The target was a DUF5133 domain-containing protein from Streptomyces, and the sequence used may represent just one domain of it.

Target sequence: MLLPDRHLVADLLSRYRAWERLVLADPLDTTTRSRFEDVAYTLCVLMGQRTAREAIVKAEAYLRRIKPVPIFPEGTERVGPGVGDRP

The binder was a 119-residue nanobody, numbered here sequentially along its chain rather than by an antibody scheme.

Starting sequence: QVQLQESGGGLVQAGGSLRLSCAASGISISGNMIAWYRQTPGKQRERIAIILLDGELNYVDSVKGRFTISRDDAKNTMYLQMNSLIPEDTAVYYCNLFLRVNLTRDDFWGRGTQVTVSS

A model of the two together, with the target as the first chain:
Amino acid sequence: MLLPDRHLVADLLSRYRAWERLVLADPLDTTTRSRFEDVAYTLCVLMGQRTAREAIVKAEAYLRRIKPVPIFPEGTERVGPGVGDRP
Amino acid sequence: QVQLQESGGGLVQAGGSLRLSCAASGISISGNMIAWYRQTPGKQRERIAIILLDGELNYVDSVKGRFTISRDDAKNTMYLQMNSLIPEDTAVYYCNLFLRVNLTRDDFWGRGTQVTVSS
């Protein structure tokens, strides 16, 4: 149903993880919690899920659906998976 | 009761422009994300444009540079400006409001407006 921009999803998932850690470190910081909730809501919208937990699972699965990576013989580093993840 | 009503669709020649409007009633669009979708017969509905919470605009590649999503919270209305239209843009266009509910969302859809681009 929804085919979100892979770069946007990857960036939001990274921000979600970062804000999640900050909320855990200081659960009473309302600004940090508000940022965390904003990212969670955005992921719910983009992944077409009602809850953050479902949205995270779907976002991770969506990002794993990369095009088949050709396995080149040794010495071919033209398009390597170790050179930054593709969207 | 929340209602979204699209308008501005119709028949247009390739290369032409249209501006779609989506008026909301029963809820303020302020504070909620909004998007435009389109659907051709036999295919899944595709989100083509969205306004993020921070105001950043995001588009699918097929419409980047040609379509512009915008909102006017004072008029409780969202818009889609469509330029340089091609026959592949022929579809029913839907606006979508994502109501924020804590860490969840609930969404409302318009009834759709037909856009037909003739070659």

The site centred on a helical stretch of the target bearing Glu37, Asp38, Tyr41, Cys44 and Val45, with Leu8 nearby and Arg50 in the following loop. The nanobody approached it through all three CDR loops. Nothing was tested experimentally: all structures and effects on binding came from computation. Each round mutated the best design so far, called the parent sequence, and was judged against it.

Round 1 combined M33Y in CDR1 with L52F in CDR2, and predicted affinity fell steeply. Met33 had rested against the target's Tyr41, Thr42 and Val45, and Leu52 against its Leu8. The variant could not be placed reliably. Rigid rings may have crowded spaces suited to aliphatic chains, though neither mutation could be blamed individually.

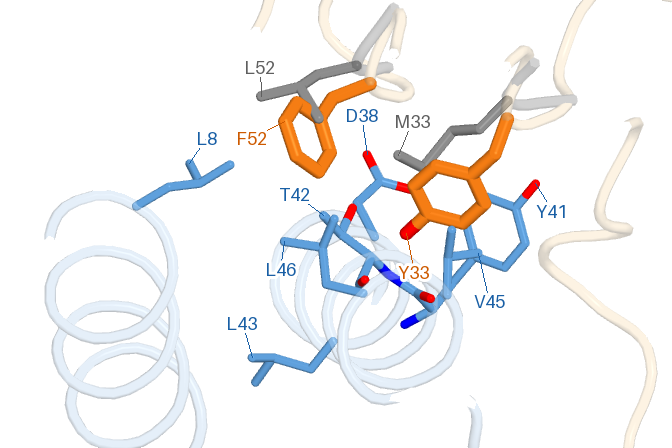
M33Y and L52F overlaid on the earlier pose near target Leu8, Tyr41, Thr42 and Val45, with old side chains gray, new ones orange and target residues blue. Here and below, any dashes link polar atoms that lie close in one sampled model; only those that persist from model to model count as bonds in the text.

Round 2 introduced F98Y and T104Y in CDR3, giving a better predicted binder. Tyr98 kept phenylalanine's contacts with target Tyr41 and Val45, including a hydrogen bond from its backbone to Tyr41. Tyr104 lay against target Arg50 but gave up Thr51. The binder's Glu46 and Val60 reached the target's Met1 and Leu2, while its Arg105 lost hydrogen bonds to the target backbone. Credit could not be divided, and both mutations entered the parent sequence.

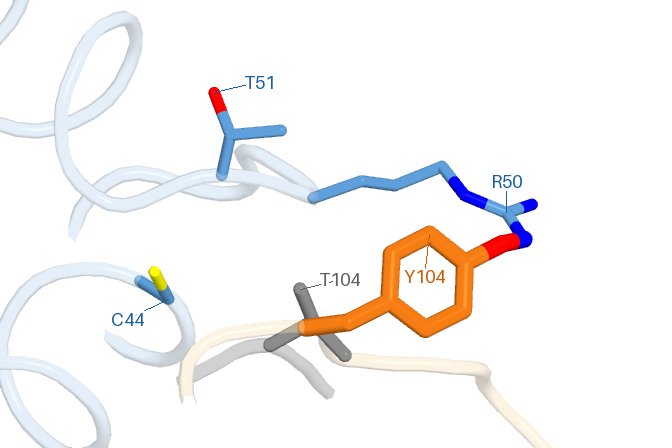
T104Y beside target Cys44, Arg50 and Thr51.

In round 3, the CDR3 pair Y98I and R105Y was predicted to be severely damaging. Tyr98 had covered target Tyr41 and Val45, whereas Arg105 now only grazed the region from Cys44 to Arg50. No dependable complex emerged to show which change was responsible.

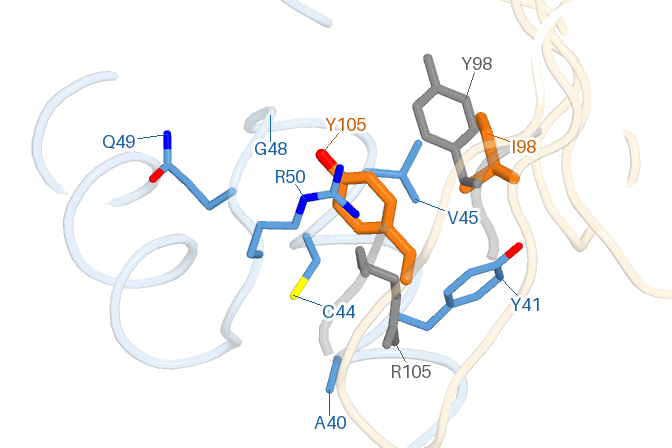
R105Y and Y98I around target Tyr41, Cys44, Val45 and Arg50.

Round 4 paired M33Q in CDR1 with N58Y in CDR2 and produced a much poorer predicted binder. Its placement was uncertain. Asn58 had only brushed target Leu2, while Met33 had sat closely against Tyr41, Thr42 and Val45. A polar amide may suit that largely nonpolar patch badly, although the added tyrosine could also have interfered.

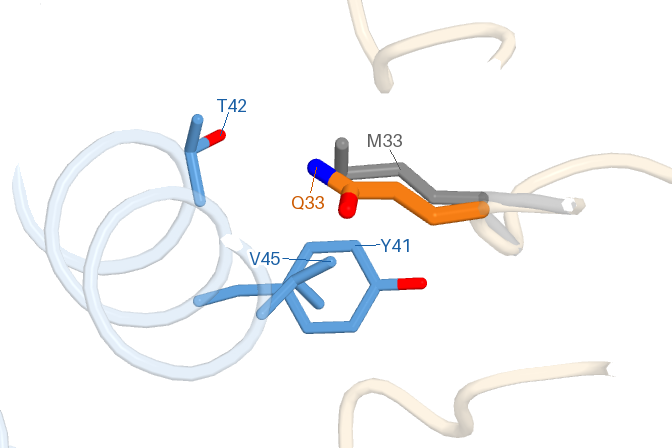
M33Q overlaid on the earlier pose at target Tyr41, Thr42 and Val45.

With D107M in CDR3, round 5 saw predicted affinity fall. Neither aspartate nor methionine contacted the target consistently. Neighbouring binder residues even gained contacts, Leu103 with target Phe36 and Tyr104 with Thr51, so the interface did not explain the loss.

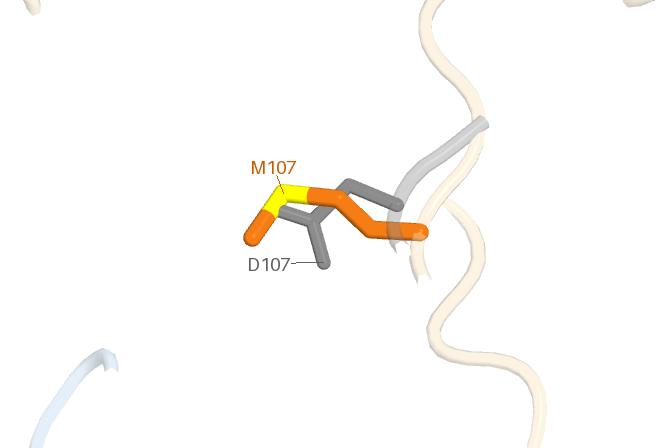
D107M, with no target residue close enough to be drawn.

Round 6 made M33A in CDR1 and L53V in CDR2, and predicted affinity dropped sharply. Both shortened side chains that had flanked target Tyr41, with Leu53 also touching Asp38. The model found no convincing arrangement, plausibly because too little nonpolar surface remained around that ring.

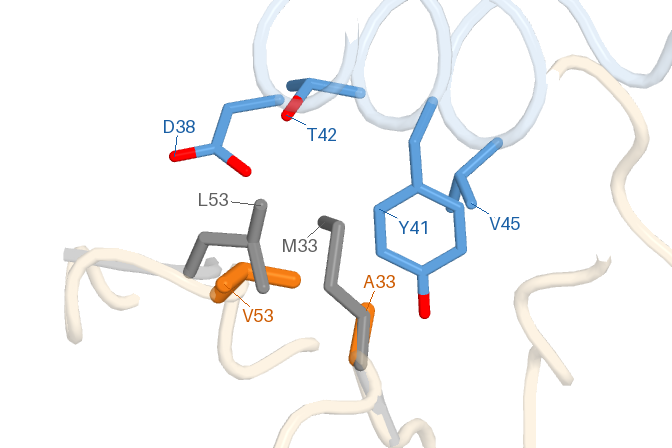
M33A and L53V overlaid on the earlier pose near target Asp38, Tyr41, Thr42 and Val45.

Round 7 tried R105Y alone in CDR3, and it was predicted to be advantageous. Where arginine had made only glancing contact, tyrosine settled against the target's Tyr41, Cys44, Val45 and Arg50. A broad ring probably filled this surface better, and it removed a positive charge near Arg50. The mutation joined the parent sequence. Its gain also pointed to Y98I as the likely problem in round 3.

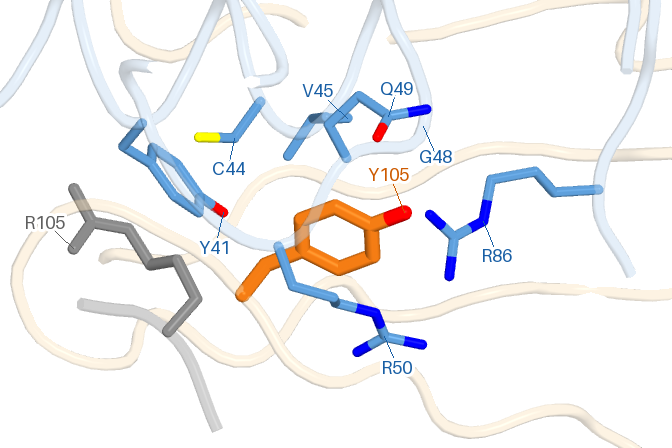
R105Y among target Tyr41, Cys44, Val45 and Arg50.

N32R, in CDR1, gave a poorer predicted binder in round 8. Asn32 had lightly touched target Tyr41, and arginine found no lasting partner. The backbones of the binder's Met33 and Tyr98 both lost their hydrogen bonds to Tyr41, suggesting that the long cation disturbed its surroundings. A new salt bridge from binder Arg100 to target Glu37 did not compensate.

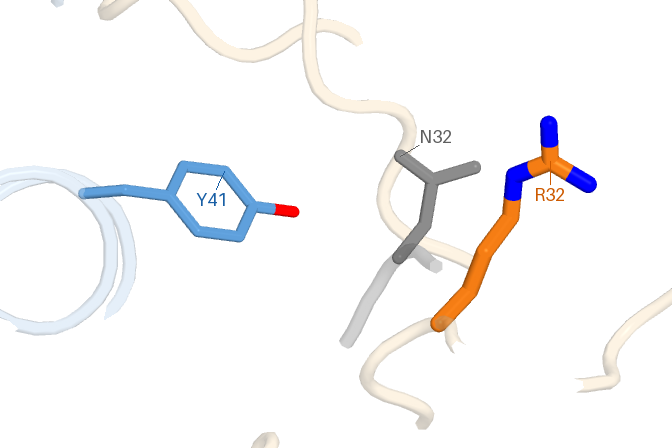
N32R next to target Tyr41.

Round 9 brought together I50R in CDR2 and Y104V in CDR3, which were predicted to be highly damaging. The binder's Ile50 had sat at the edge of target Val45 and Leu46, and Tyr104 against Cys44 and Arg50. No trustworthy structure resulted. Putting a charge beside nonpolar residues was a plausible cause, but it was not tested separately.

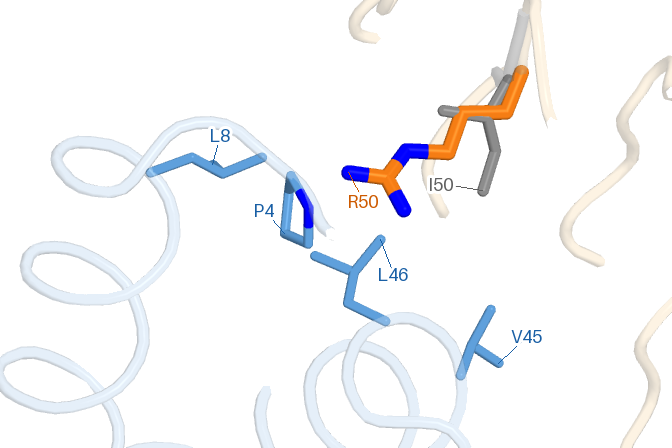
I50R overlaid on the earlier pose near target Pro4, Leu8, Val45 and Leu46.

In round 10, Y105R and D106E in CDR3 lowered predicted affinity. The restored arginine touched much the same patch as tyrosine and hydrogen-bonded to the target backbone, but the binder shifted. Glu106 failed to keep the salt bridge that Asp106 had made with target Arg50. Either the missing ring or the missing ion pair could have mattered.

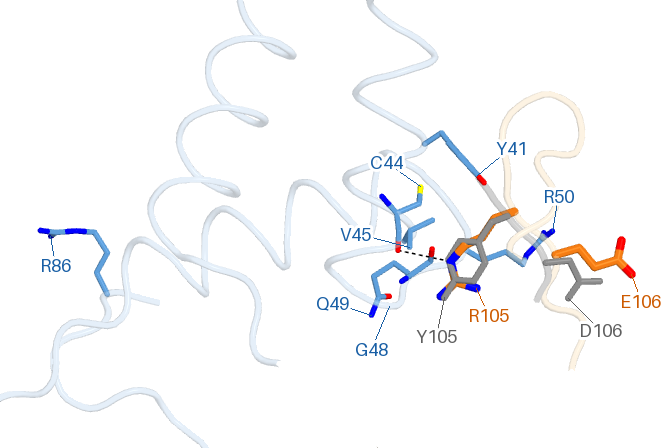
Y105R and D106E near target Tyr41, Cys44, Val45 and Arg50.

Round 11 combined L52D in CDR2 with Y98I in CDR3, yielding a far poorer predicted binder. The variant had no well-defined position on the target. Aspartate put a charge where leucine had met target Leu8, and isoleucine removed the ring beside Tyr41 and Val45. Both changes were chemically unpromising, and the result echoed the earlier Y98I variant.

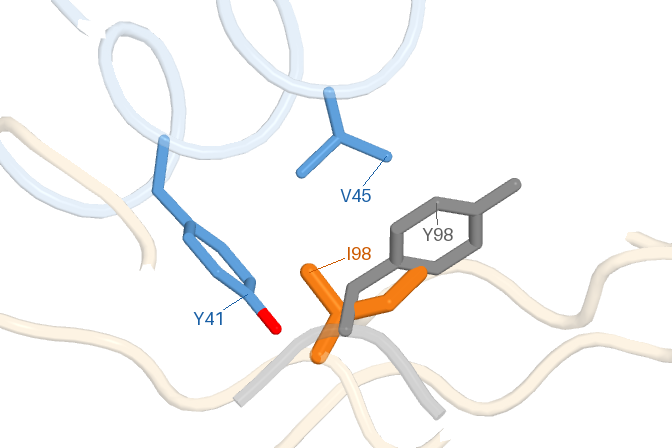
Y98I beside target Tyr41 and Val45.

R100K in CDR3 was predicted to be tolerated in round 12, leaving the outcome about level. Lysine retained the salt bridge to target Asp38 and contact with Tyr41, although the binder moved and arginine's hydrogen bond to the Glu37 backbone disappeared. A positive charge on a flexible chain seemed sufficient. The parent sequence kept arginine.

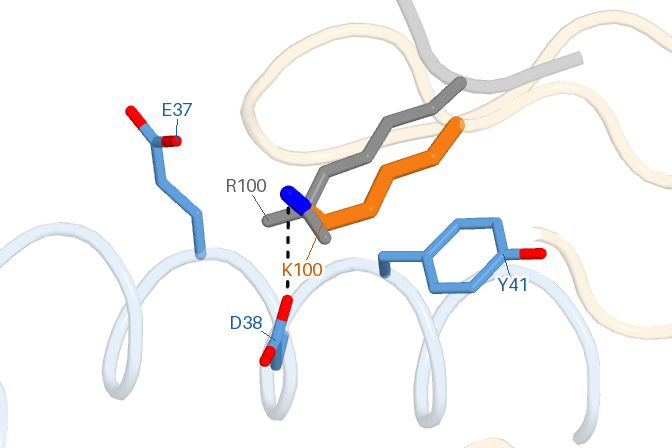
R100K facing target Glu37, Asp38 and Tyr41.

Round 13 tested L53V by itself in CDR2, and predicted affinity fell. Valine still touched target Asp38 and Tyr41, but the binder shifted, perhaps to accommodate the shorter reach. The loss was milder than in round 6, hinting that M33A had contributed there, though the parent sequences differed.

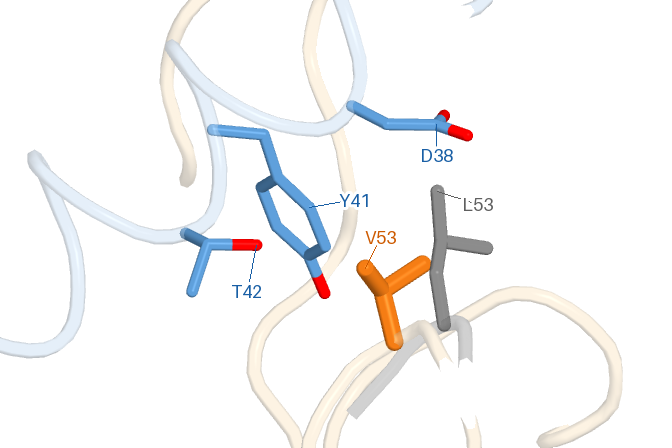
L53V near target Asp38, Tyr41 and Thr42.

Round 14's mutation, R100Y in CDR3, was predicted to be very damaging. The complex could no longer be modelled with confidence. Tyrosine could not reproduce arginine's salt bridge to target Asp38. Since lysine had been tolerated, the likeliest explanation was the lost charge, possibly compounded by the ring's shape.

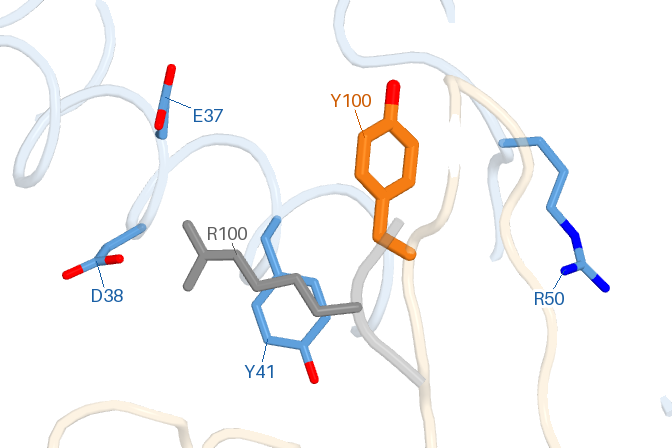
R100Y overlaid on the earlier pose near target Glu37, Asp38 and Tyr41.

Round 15 paired N32K in CDR1 with D106E in CDR3 and gave a poorer predicted binder. Neither new side chain held a target contact. As with N32R, the backbone hydrogen bonds to target Tyr41 vanished, and as in round 10, so did position 106's bridge to Arg50. The shifted binder gained a salt bridge from its Glu56 to target Arg15, which evidently fell short of making up the difference.

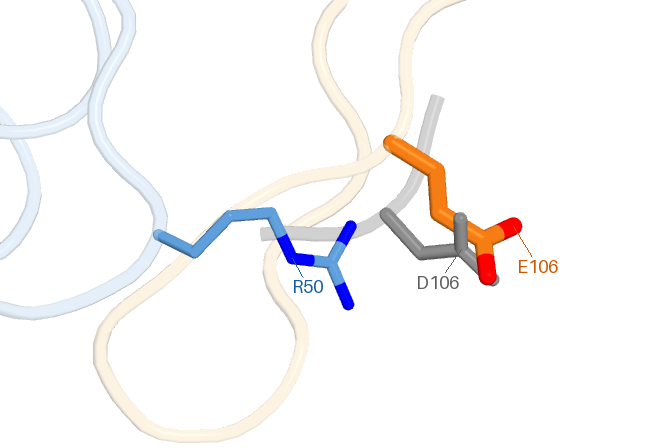
D106E near target Arg50.

Predicted affinity fell with D106Q, the CDR3 mutation of round 16. Neutral glutamine lost the salt bridge to target Arg50, and the binder moved. Glutamate had also missed that partner despite its charge, so aspartate's short length probably mattered too.

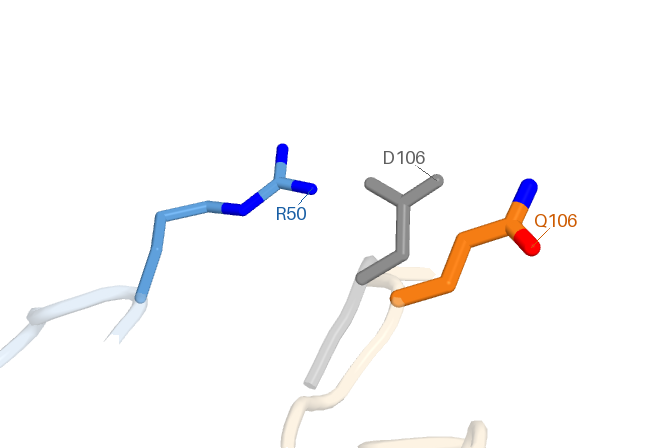
D106Q near target Arg50.

Round 17 placed Y104D and Y105W in CDR3, making a much poorer predicted binder. Asp104 touched target Arg50 without forming a salt bridge and lost Cys44. Tryptophan kept Tyr105's partners and added Gly48 and a hydrogen bond to the Gln49 backbone. However, the binder shifted, and its framework Arg47 lost a hydrogen bond to the backbone of target Leu46. Extra local contacts may have come at the expense of overall fit, though they scarcely explained so large a loss.

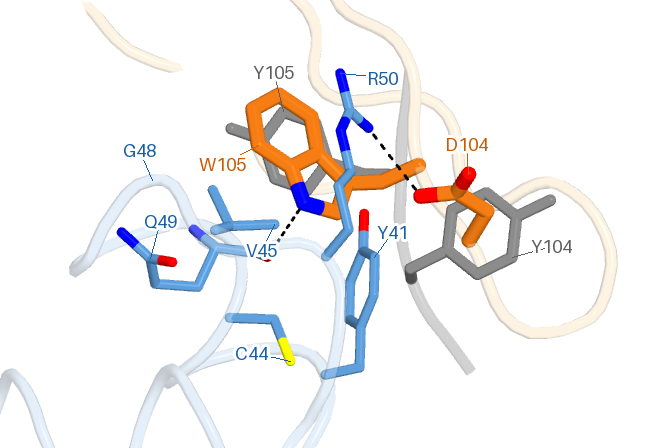
Y105W and Y104D near target Tyr41, Cys44, Val45 and Arg50, with the old binder overlaid on the new pose.

Round 18 combined Y104S and D107M in CDR3, and predicted affinity rose. Serine traded tyrosine's contacts with target Cys44 and Arg50 for a hydrogen bond to the Arg50 backbone. Asp107, which in this parent sequence formed a salt bridge with Arg50, became a methionine that only skimmed it. In the framework, binder Gln44 reached target Phe72, and Arg47 made a backbone hydrogen bond with Met1. D107M alone had been damaging in an earlier background, so serine may have driven the gain, but that was not isolated. Both mutations were kept.

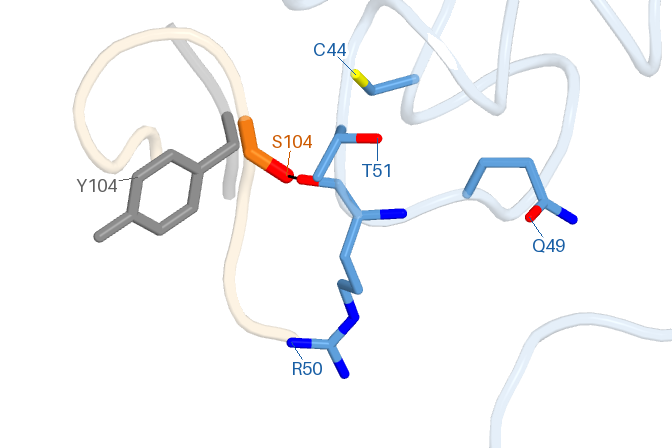
Y104S near target Cys44, Gln49, Arg50 and Thr51, with the old binder overlaid on the new pose.

In round 19, N58G in CDR2 and F108Q in CDR3 were predicted to be damaging. Asn58 had by now come to rest on target Leu8, and Phe108 on Asp85. Glycine merely brushed target Phe72, and glutamine made no consistent contact. The binder shifted and lost framework contacts with the target's Met1, Leu2 and Phe72, suggesting that one or both original side chains helped steady this wider interface.

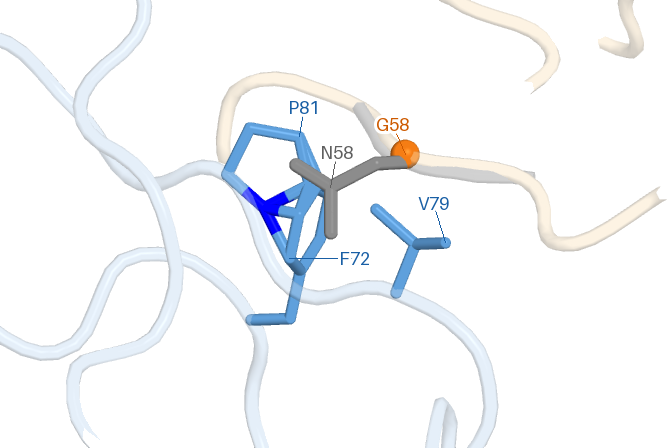
N58G near target Phe72, Val79 and Pro81, with the old binder overlaid on the new pose.

The best design overall came from round 18 and carried F98Y, T104S, R105Y and D107M relative to the start. It was a far better predicted binder than the starting nanobody, with a confidently modelled interface.

Final sequence: QVQLQESGGGLVQAGGSLRLSCAASGISISGNMIAWYRQTPGKQRERIAIILLDGELNYVDSVKGRFTISRDDAKNTMYLQMNSLIPEDTAVYYCNLYLRVNLSYDMFWGRGTQVTVSS

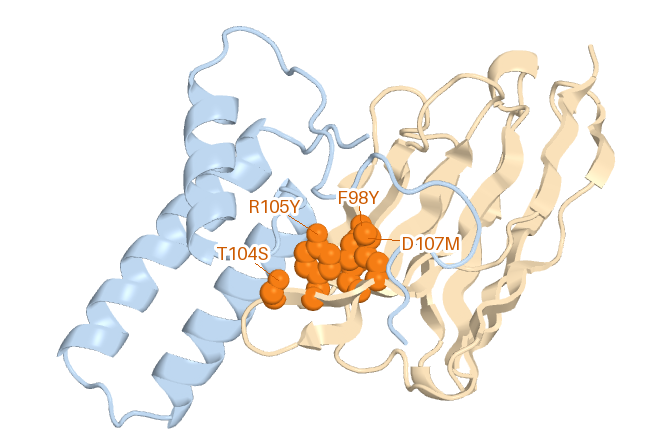
The whole final complex, with the target pale blue, the binder pale orange and side chains that differ from the start shown as orange spheres.

The predictions favored a binder that enclosed the target's Tyr41 and Val45 in closely fitted side chains: methionine at 33, leucine at 53, an aromatic residue at 98 and tyrosine at 105. Backbone hydrogen bonds from positions 33 and 98 to Tyr41 accompanied this fit. On either side, they favored complementary charges, with arginine or lysine at 100 for target Asp38 and aspartate at 106 for target Arg50. Serine at 104, alongside Met107, suited the Arg50 backbone. The best design also kept Leu52 and Asn58 against target Leu8, Phe108 against Asp85, and framework contacts with Met1, Leu2 and Phe72.

The predictions argued against long cations at binder position 32, shortening Leu53, an aromatic ring at 100, and lengthening or neutralizing Asp106. On the less direct evidence of paired mutations, they also disfavored replacing Met33 or Leu52, removing the ring at 98, putting a charge at 50, and combining aspartate at 104 with tryptophan at 105.